The target is the GemA protein from Nostocaceae, or possibly one domain of it.

Target sequence: MNTEEVAEKRRNLLARIHILKKDKEIDDATYRFLLQEYFQVDSAKDLSETDLEKFASALMTFRRVKSKVISGQNRLILILWGKLYEQGKTGSGSRQSLNRWIKRQTGVERMEWLDSSQKAKLIEALKAWVRRWKPDSN

Starting binder sequence: SEAEIERLKKEWLGLVVELGKFIEETGKEASVDLPPPDASPAEIEARIREAESILRRLREEARRQ

In silico complex, binder last:
């Protein structure tokens, strides 16, 4: 197999993956999540030919994926927790410290195990906490 | 543990790849849901069992045809 045949096969696999992403209505955040979490790359172009074939095969099994819940609430919780740490209002901005606080508030061990209603309540509490004046800020 | 979650994710991915190949080869229709990024071990295990059940069902249907 010559260099041109190898390059064409890769282009065809990448094109197929693009078509599948579109047909399955996978948004960009979910698409990147799949690559990062399951293939440890940031772009399909970084996949080996074998992994391109695996990725395409996996995409065959998906229907419309709603990424909004996956990224929106969790991302906002993490941003707000980091902001509280930057404001000096919490001793740590780590995921471990966040999970301890969440367990204290809800009884649930990890942020990822909360339902959407619980996340919404925590988000409002975190927003209110961030907005309260910090007495010792210069 | 994080190691358990990663092992379960790899197991799930392997089943989904196999299912996707079967769908492509046979024209059968089936789908699975992506585990959320924050899935617990129990949630990933449930998705593994779901994928296994779907694949078993489709293989049985293909044999009868």
């Amino acid at each position: 197999m010559n260099t041109e045949e190898v390059a064409e096969k890769r282009r065809n696999l990448l094109a197929r993956i693009h078509i599948l992403k579109k047909d399955k209505e996978i948004d960009d955040a979910t698409y990147r999540f799949l690559l990062q979490e399951y293939f440890q790359v940031d772009s399909a172009k970084d996949l080996s030919e074998t992994d391109l074939e695996k990725f395409a095969s996996a995409l065959m099994t998906f229907r419309r994926v709603k990424s909004k819940v996956i990224s929106g609430q969790n991302r906002l919780i993490l941003i707000l927790w980091g902001k509280l740490y930057e404001q000096g209002k919490t001793g740590s901005g780590s995921r471990q410290s966040l999970n301890r606080w969440i367990k204290r508030q809800t009884g649930v061990e990890r942020m990822e195990w909360l339902d959407s209603s619980q996340k919404a309540k925590l988000i409002e509490a975190l927003k209110a906490w961030v907005r309260r004046w910090k007495p010792d800020s210069n | 543990s994080e190691a358990e979650i990663e092992r379960l994710k790899k197991e799930w991915l392997g089943l989904v790849v196999e299912l996707g190949k079967f769908i492509e080869e046979t024209g059968k229709e089936a789908s699975v849901d992506l585990p959320p990024p924050d899935a617990s071990p129990a949630e990933i295990e449930a998705r593994i069992r779901e994928a296994e059940s779907i694949l078993r069902r489709l293989r049985e249907e293909a044999r009868r045809q």

All structures and binding effects here come from computation, not from measurement.

## Trial 1

Problem: What does p.Leu34Met, in the binder's loop, do to the starting design?

Solution: The variant is expected to bind about as well, so the start remains the parent, the best design so far. The binder's leucine packs against target Phe33, Leu34 and Tyr38. Methionine keeps the first two and trades Tyr38 for Thr30, suggesting that either greasy side chain suits this patch.

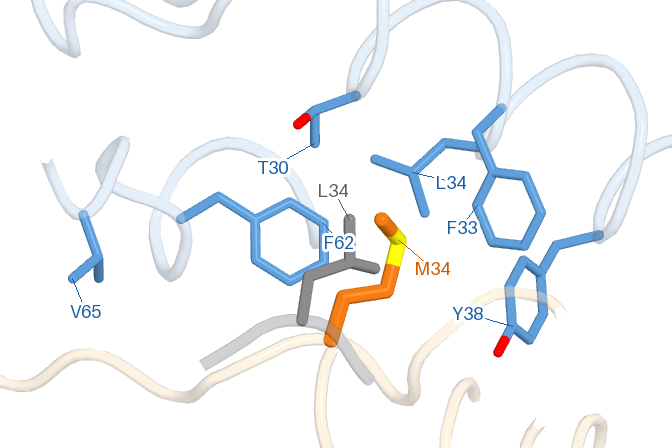
Binder p.Leu34Met with target Thr30, Phe33, Leu34 and Tyr38, showing the old side chain in gray, the new in orange and target residues in blue. The close-ups each come from a single predicted structure, whose polar contacts are dashed; a bond that most other predictions lack is treated as absent in the text.

## Trial 2

Problem: How does the binder fare with p.Glu6Ala+p.Leu13His+p.Glu24Arg, all in its first helix?

Solution: It is expected to be a much weaker binder, with no reliable placement on the target. Alanine removes a like charge near target Glu37, but polar histidine replaces a leucine resting on target Tyr38 and Phe39. Arginine also puts a positive charge where glutamate paired with target Arg16. Either may contribute.

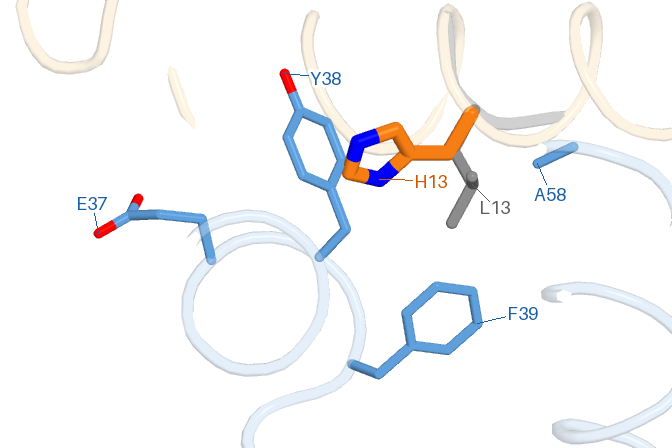
Binder p.Leu13His, overlaid on the parent's pose, with target Glu37, Tyr38 and Phe39.

## Trial 3

Problem: What follows from p.Lys9Ala+p.Glu24Ser+p.Asp38Ser, spanning the first helix and loop?

Solution: A much weaker binder is expected. Ala9 still touches target Tyr38 but cannot form lysine's salt bridge with target Glu37. Ser24 gives up the bridge to target Arg16, and Ser38 leaves target Glu112. Binder Ile23 also slips off target Thr61. These losses come together, so their shares are unknown.

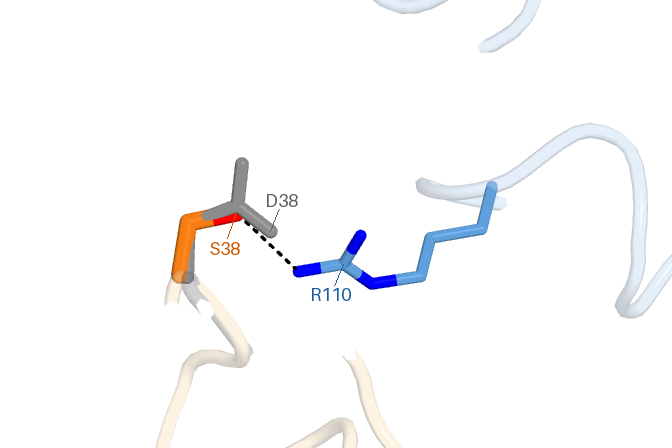
Binder p.Asp38Ser near target Arg110, with the parent overlaid on the new pose.

## Trial 4

Problem: What about p.Ile5Trp+p.Val17Glu in the first helix, combined with p.Val32His in the loop?

Solution: This is expected to be a far weaker binder, and its position is uncertain. Ile5 has no stable contact, whereas Val17 lies against target Lys54, and Val32 touches target Phe62 and makes a backbone hydrogen bond with target Thr61. Replacing both valines with polar residues may spoil their fit.

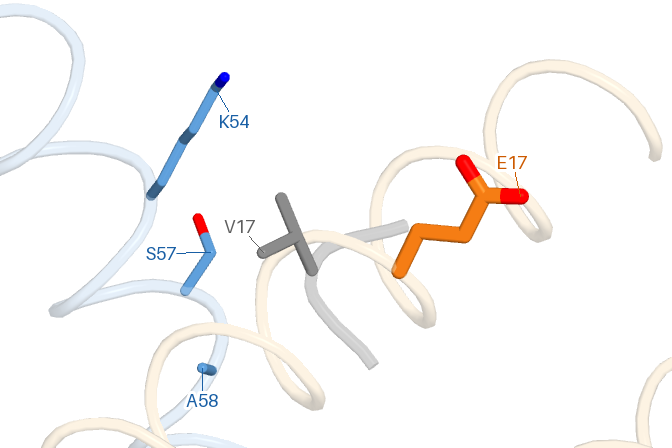
Binder p.Val17Glu, overlaid on the parent's pose, with target Lys54, Ser57 and Ala58.

## Trial 5

Problem: How does the loop respond to p.Ser31Asp+p.Pro35Tyr+p.Ser40Thr?

Solution: The result is expected to be a much weaker binder. Asp31 keeps serine's contact with target Arg63 and adds a salt bridge. Where Pro35 only grazes the target, tyrosine hydrogen-bonds to target Glu37 and packs against target Tyr38, which binder Lys9 now leaves. Position 40 stays clear. These mostly added contacts do not explain the decline.

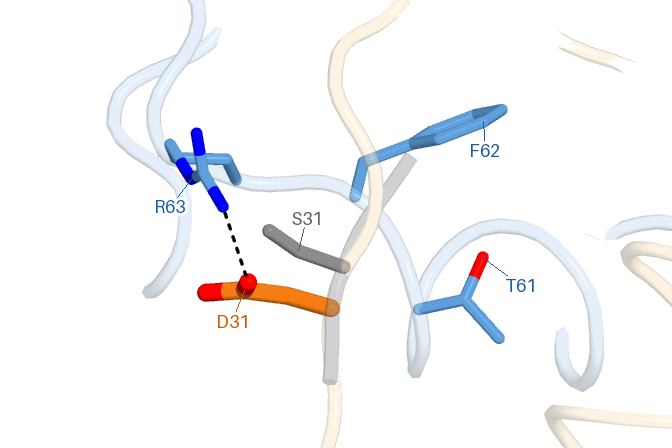
Binder p.Ser31Asp with target Thr61, Phe62 and Arg63.

## Trial 6

Problem: What is the effect of p.Pro41Phe, in the binder's second helix?

Solution: Binding is expected to stay about the same, and the parent is kept. Neither proline nor phenylalanine makes lasting contact with the target, so the aromatic ring apparently finds nothing to grip.

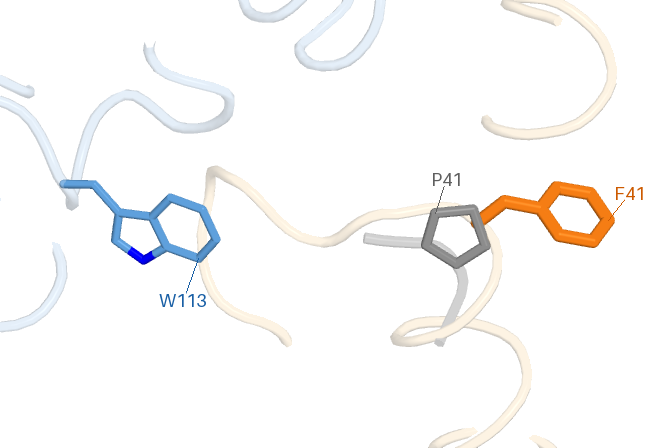
Binder p.Pro41Phe with target Trp113.

## Trial 7

Problem: Where does p.Ile5Lys+p.Glu24Pro+p.Ala39Asn, across the first helix and loop, leave the design?

Solution: It is expected to be a far weaker binder, without a dependable bound pose. Of the three original residues, only Glu24 holds the target, through Arg16. Proline removes that salt bridge and lacks the backbone hydrogen a helix needs, so distortion is plausible, though untested alone.

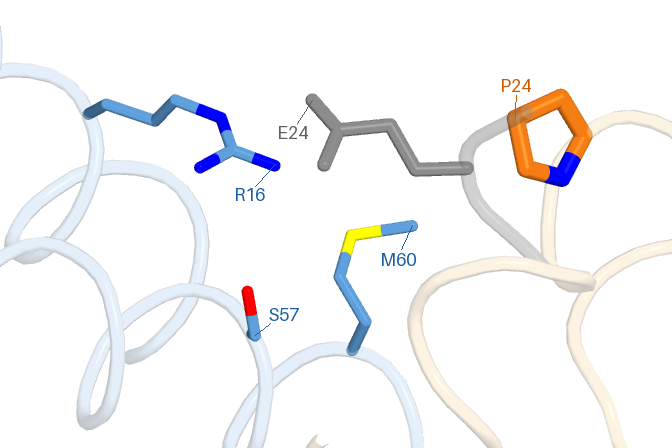
Binder p.Glu24Pro, overlaid on the parent's pose, with target Arg16, Ser57 and Met60.

## Trial 8

Problem: What happens with p.Val16Phe, midway along the first helix?

Solution: This single mutation is expected to make a much weaker binder. Phenylalanine keeps valine's contacts with target Ala58 and Thr61 and also reaches target Phe62. Although other contacts appear, binder Trp12 loses Phe62 and binder Val32 loses its backbone hydrogen bond with Thr61. The ring probably crowds its neighbours out of place.

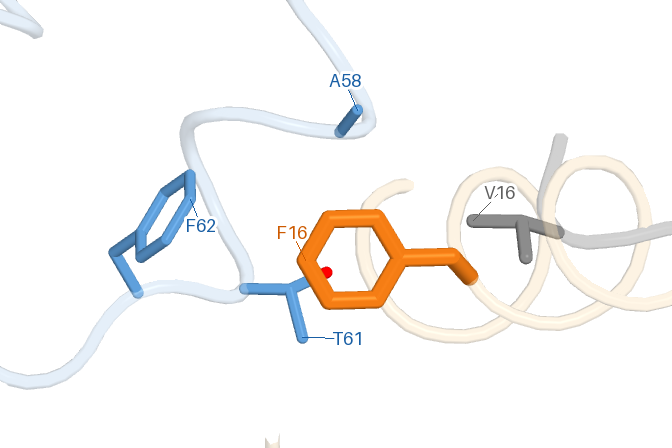
Binder p.Val16Phe with target Ala58, Thr61 and Phe62.

## Trial 9

Problem: What comes of p.Glu2Asp in the first helix, together with p.Ala39His+p.Ser40Tyr in the loop?

Solution: A far weaker binder is expected, with no trustworthy docking position. Glu2 merely brushes target Arg110, and Ala39 and Ser40 have no stable contacts. The parent's contacts therefore offer little explanation.

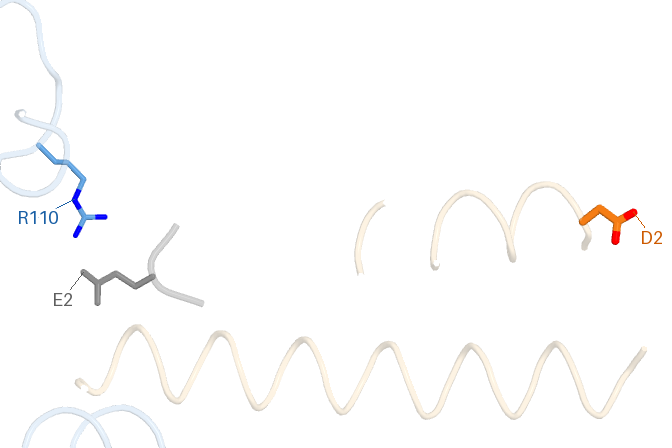
Binder p.Glu2Asp, overlaid on the parent's pose, with target Arg110.

## Trial 10

Problem: How does p.Lys9Met+p.Ser31Tyr+p.Val32Lys, in the first helix and loop, compare with the parent?

Solution: It is expected to be a much weaker binder, and its pose is unresolved. Methionine cannot replace lysine's salt bridge to target Glu37. Tyrosine adds bulk where serine meets target Arg63, and Lys32 brings a positive charge to valine's place on target Phe62. Any of these could matter.

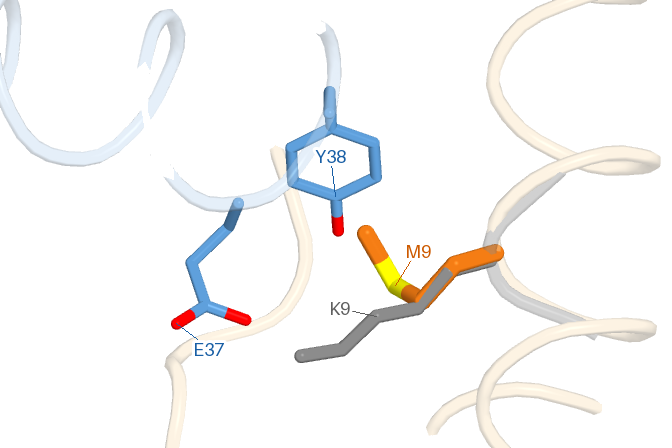
Binder p.Lys9Met, overlaid on the parent's pose, with target Glu37 and Tyr38.

## Trial 11

Problem: What does p.Val17Tyr+p.Val32Asp+p.Pro37Thr do to the same helix and loop?

Solution: The variant is expected to be a far weaker binder and cannot be placed with confidence. Val17 sits on target Lys54, Val32 on target Phe62, and Pro37 on target Phe33 and Ile70. Three compact, nonpolar side chains become more polar at once, which may disrupt this packing.

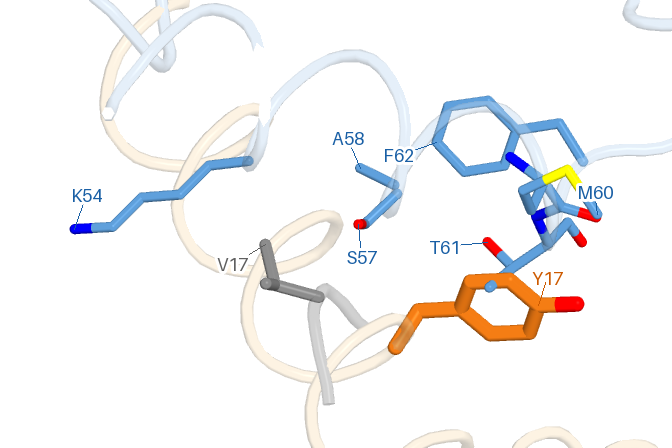
Binder p.Val17Tyr, overlaid on the parent's pose, with target Lys54, Ala58 and Phe62.

## Trial 12

Problem: What does p.Pro41Arg bring to the second helix?

Solution: Predicted binding is essentially unchanged, and the parent stays. Arginine, like proline, makes no steady target contact. Elsewhere, binder Val32 gains a backbone hydrogen bond with target Arg63, while binder Asp38 leaves target Glu112. Position 41 seems tolerant because it lies outside the interface.

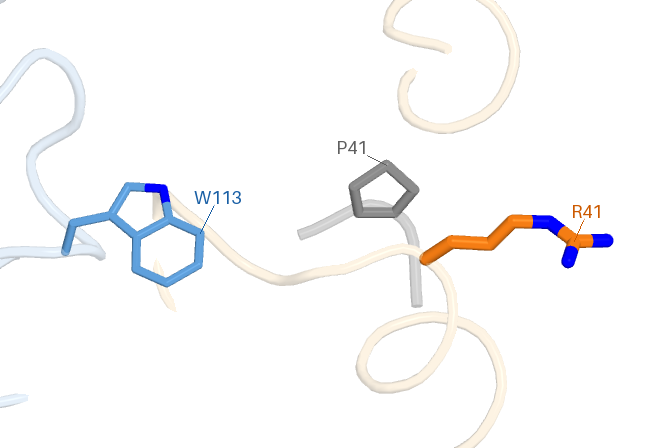
Binder p.Pro41Arg with target Trp113.

## Trial 13

Problem: What is the effect of p.Pro37Glu, in the binder's loop?

Solution: It is expected to be a stronger binder and becomes the parent. Proline packs against target Phe33 and Ile70; glutamate keeps Phe33 and hydrogen-bonds to target Ser71. Binder Val32 also gains a backbone hydrogen bond with target Arg63, although binder Ile23 loosens from target Thr61. A more flexible residue with a polar tip may seat the loop better.

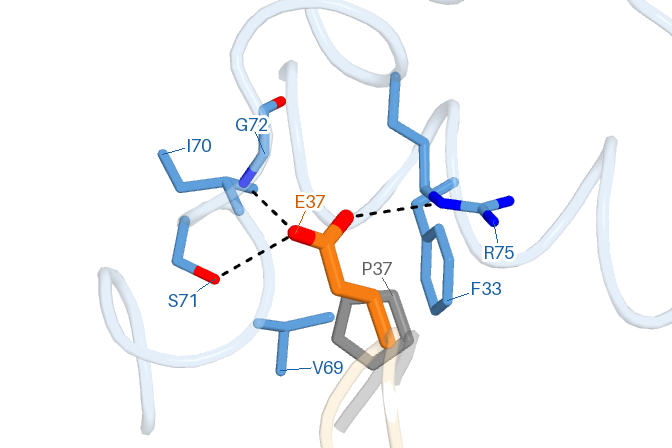
Binder p.Pro37Glu with target Phe33, Ile70 and Ser71.

## Trial 14

Problem: How does the new parent take p.Asp33Pro, also in the loop?

Solution: A much weaker binder is expected. Aspartate forms a salt bridge with target Arg63, while proline has no lasting contact. Binder Ser31 loses its hydrogen bond and packing with that arginine too. Both the lost charge and the stiffer backbone could undo this anchor.

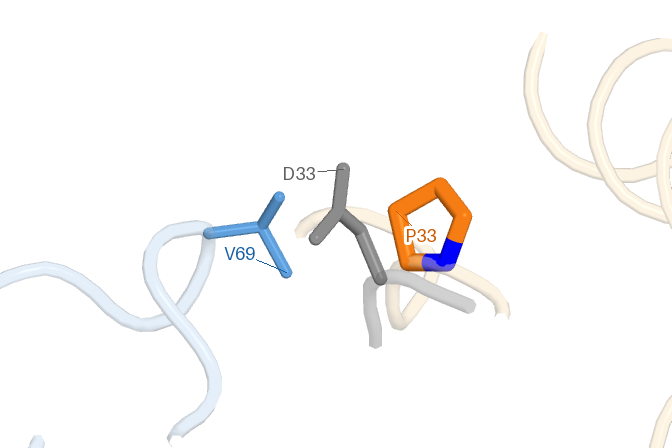
Binder p.Asp33Pro near target Val69, with the parent overlaid on the new pose.

## Trial 15

Problem: What results from p.Trp12Tyr+p.Val17His in the first helix, plus p.Pro35Lys in the loop?

Solution: This is expected to be a far weaker binder, with no clear pose. Tyrosine offers less surface than the tryptophan spanning target Tyr38 and Phe62, and histidine is bulkier than the valine against target Lys54. Pro35 hardly meets the target but may shape the loop. No single cause can be isolated.

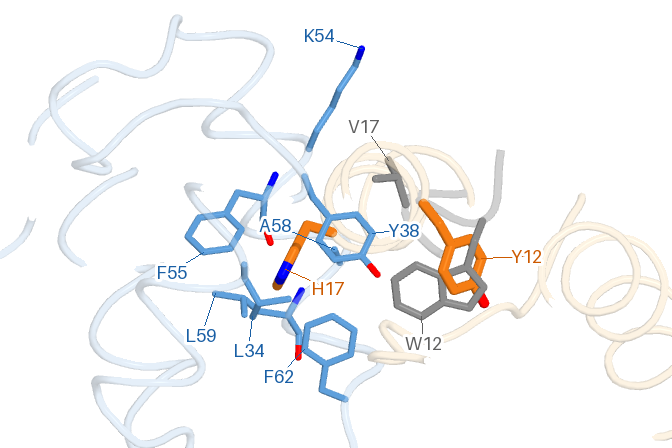
Binder p.Trp12Tyr+p.Val17His, overlaid on the parent's pose, with target Tyr38, Lys54 and Phe62.

## Trial 16

Problem: What does p.Val16Ala do in the first helix?

Solution: It is expected to give a weaker binder. Alanine keeps target Ala58 but falls short of target Thr61. Binder Val32 loses its packing on target Thr61 and Phe62 and its backbone bond to target Arg63. Taken with the phenylalanine result, this suggests that position 16 needs a side chain of about valine's size.

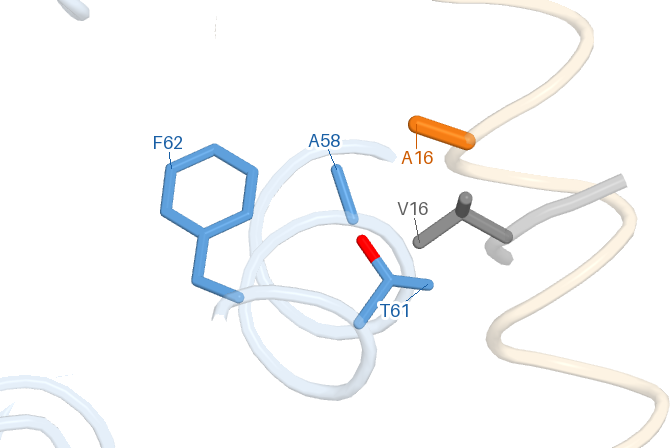
Binder p.Val16Ala with target Ala58, Thr61 and Phe62.

## Trial 17

Problem: How does p.Ile23Met+p.Glu25Ala+p.Pro36Lys, in the first helix and loop, change the design?

Solution: A stronger binder is expected, and it becomes the parent. Met23 packs against target Met60 and Thr61, which isoleucine only skims. Unlike Pro36, Lys36 reaches the target, hydrogen-bonding to Ser67 and the Lys68 backbone and lying against Val69. Position 25 stays clear, while binder Val16 loses target Thr61 and binder Val32 loses target Phe62. Longer reach at 23 and 36 may help, but neither is tested alone.

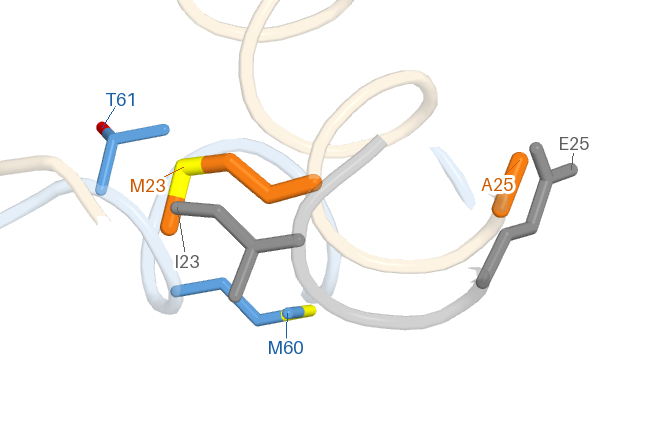
Binder p.Ile23Met+p.Glu25Ala with target Met60 and Thr61.

## Trial 18

Problem: What follows from p.Glu24Thr, in the first helix?

Solution: The variant is expected to bind about equally well, and the parent is retained. Glutamate forms a salt bridge with target Arg16 and rests on target Met60, while threonine scarcely reaches either. The bridge appears dispensable here, which cautions against blaming earlier declines on its loss alone.

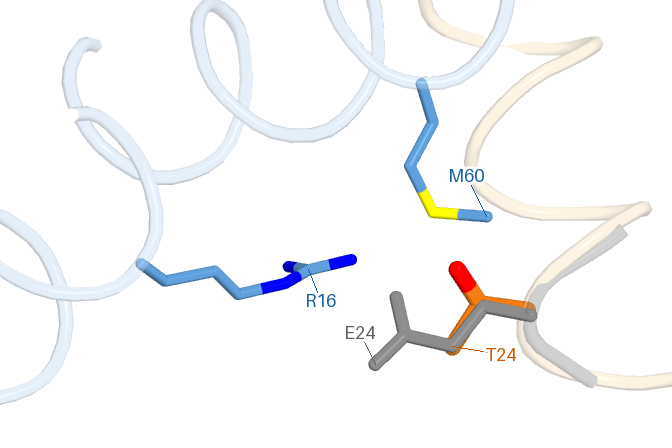
Binder p.Glu24Thr with target Arg16 and Met60.

## What the predictions favor

The overall best design carries p.Ile23Met+p.Glu25Ala+p.Pro36Lys+p.Pro37Glu. It has a confidently modelled interface and is expected to be a much stronger binder than the start.

Final binder sequence: SEAEIERLKKEWLGLVVELGKFMEATGKEASVDLPKEDASPAEIEARIREAESILRRLREEARRQ

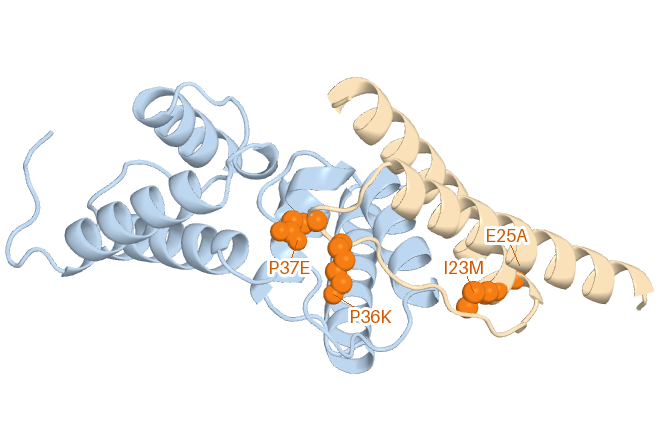
The final complex, with the target in pale blue, the binder in pale orange and side chains that differ from the start as orange spheres.

On the binder's first helix, the predictions favor a nonpolar face: Trp12 and Leu13 against the target's aromatic Tyr38, Phe39 and Phe62, compact valines at 16 and 17, and Leu19 and Met23 against target Thr61. Binder Lys9 supplies a positive partner for target Glu37. Of these, only position 16 is tested alone.

In the loop, they favor Ser31 and acidic Asp33 at target Arg63, Val32 pairing with the target's backbone, and leucine or methionine at 34. Long polar side chains, Lys36 and Glu37, suit the target's stretch from Ser67 to Asn74. Position 41 accepts varied residues, and 24 accepts threonine.

The predictions argue against a much larger or smaller residue at 16 and against proline at 33. Polar replacements for Val17 and Val32 also look risky, although that evidence comes only from combined mutations.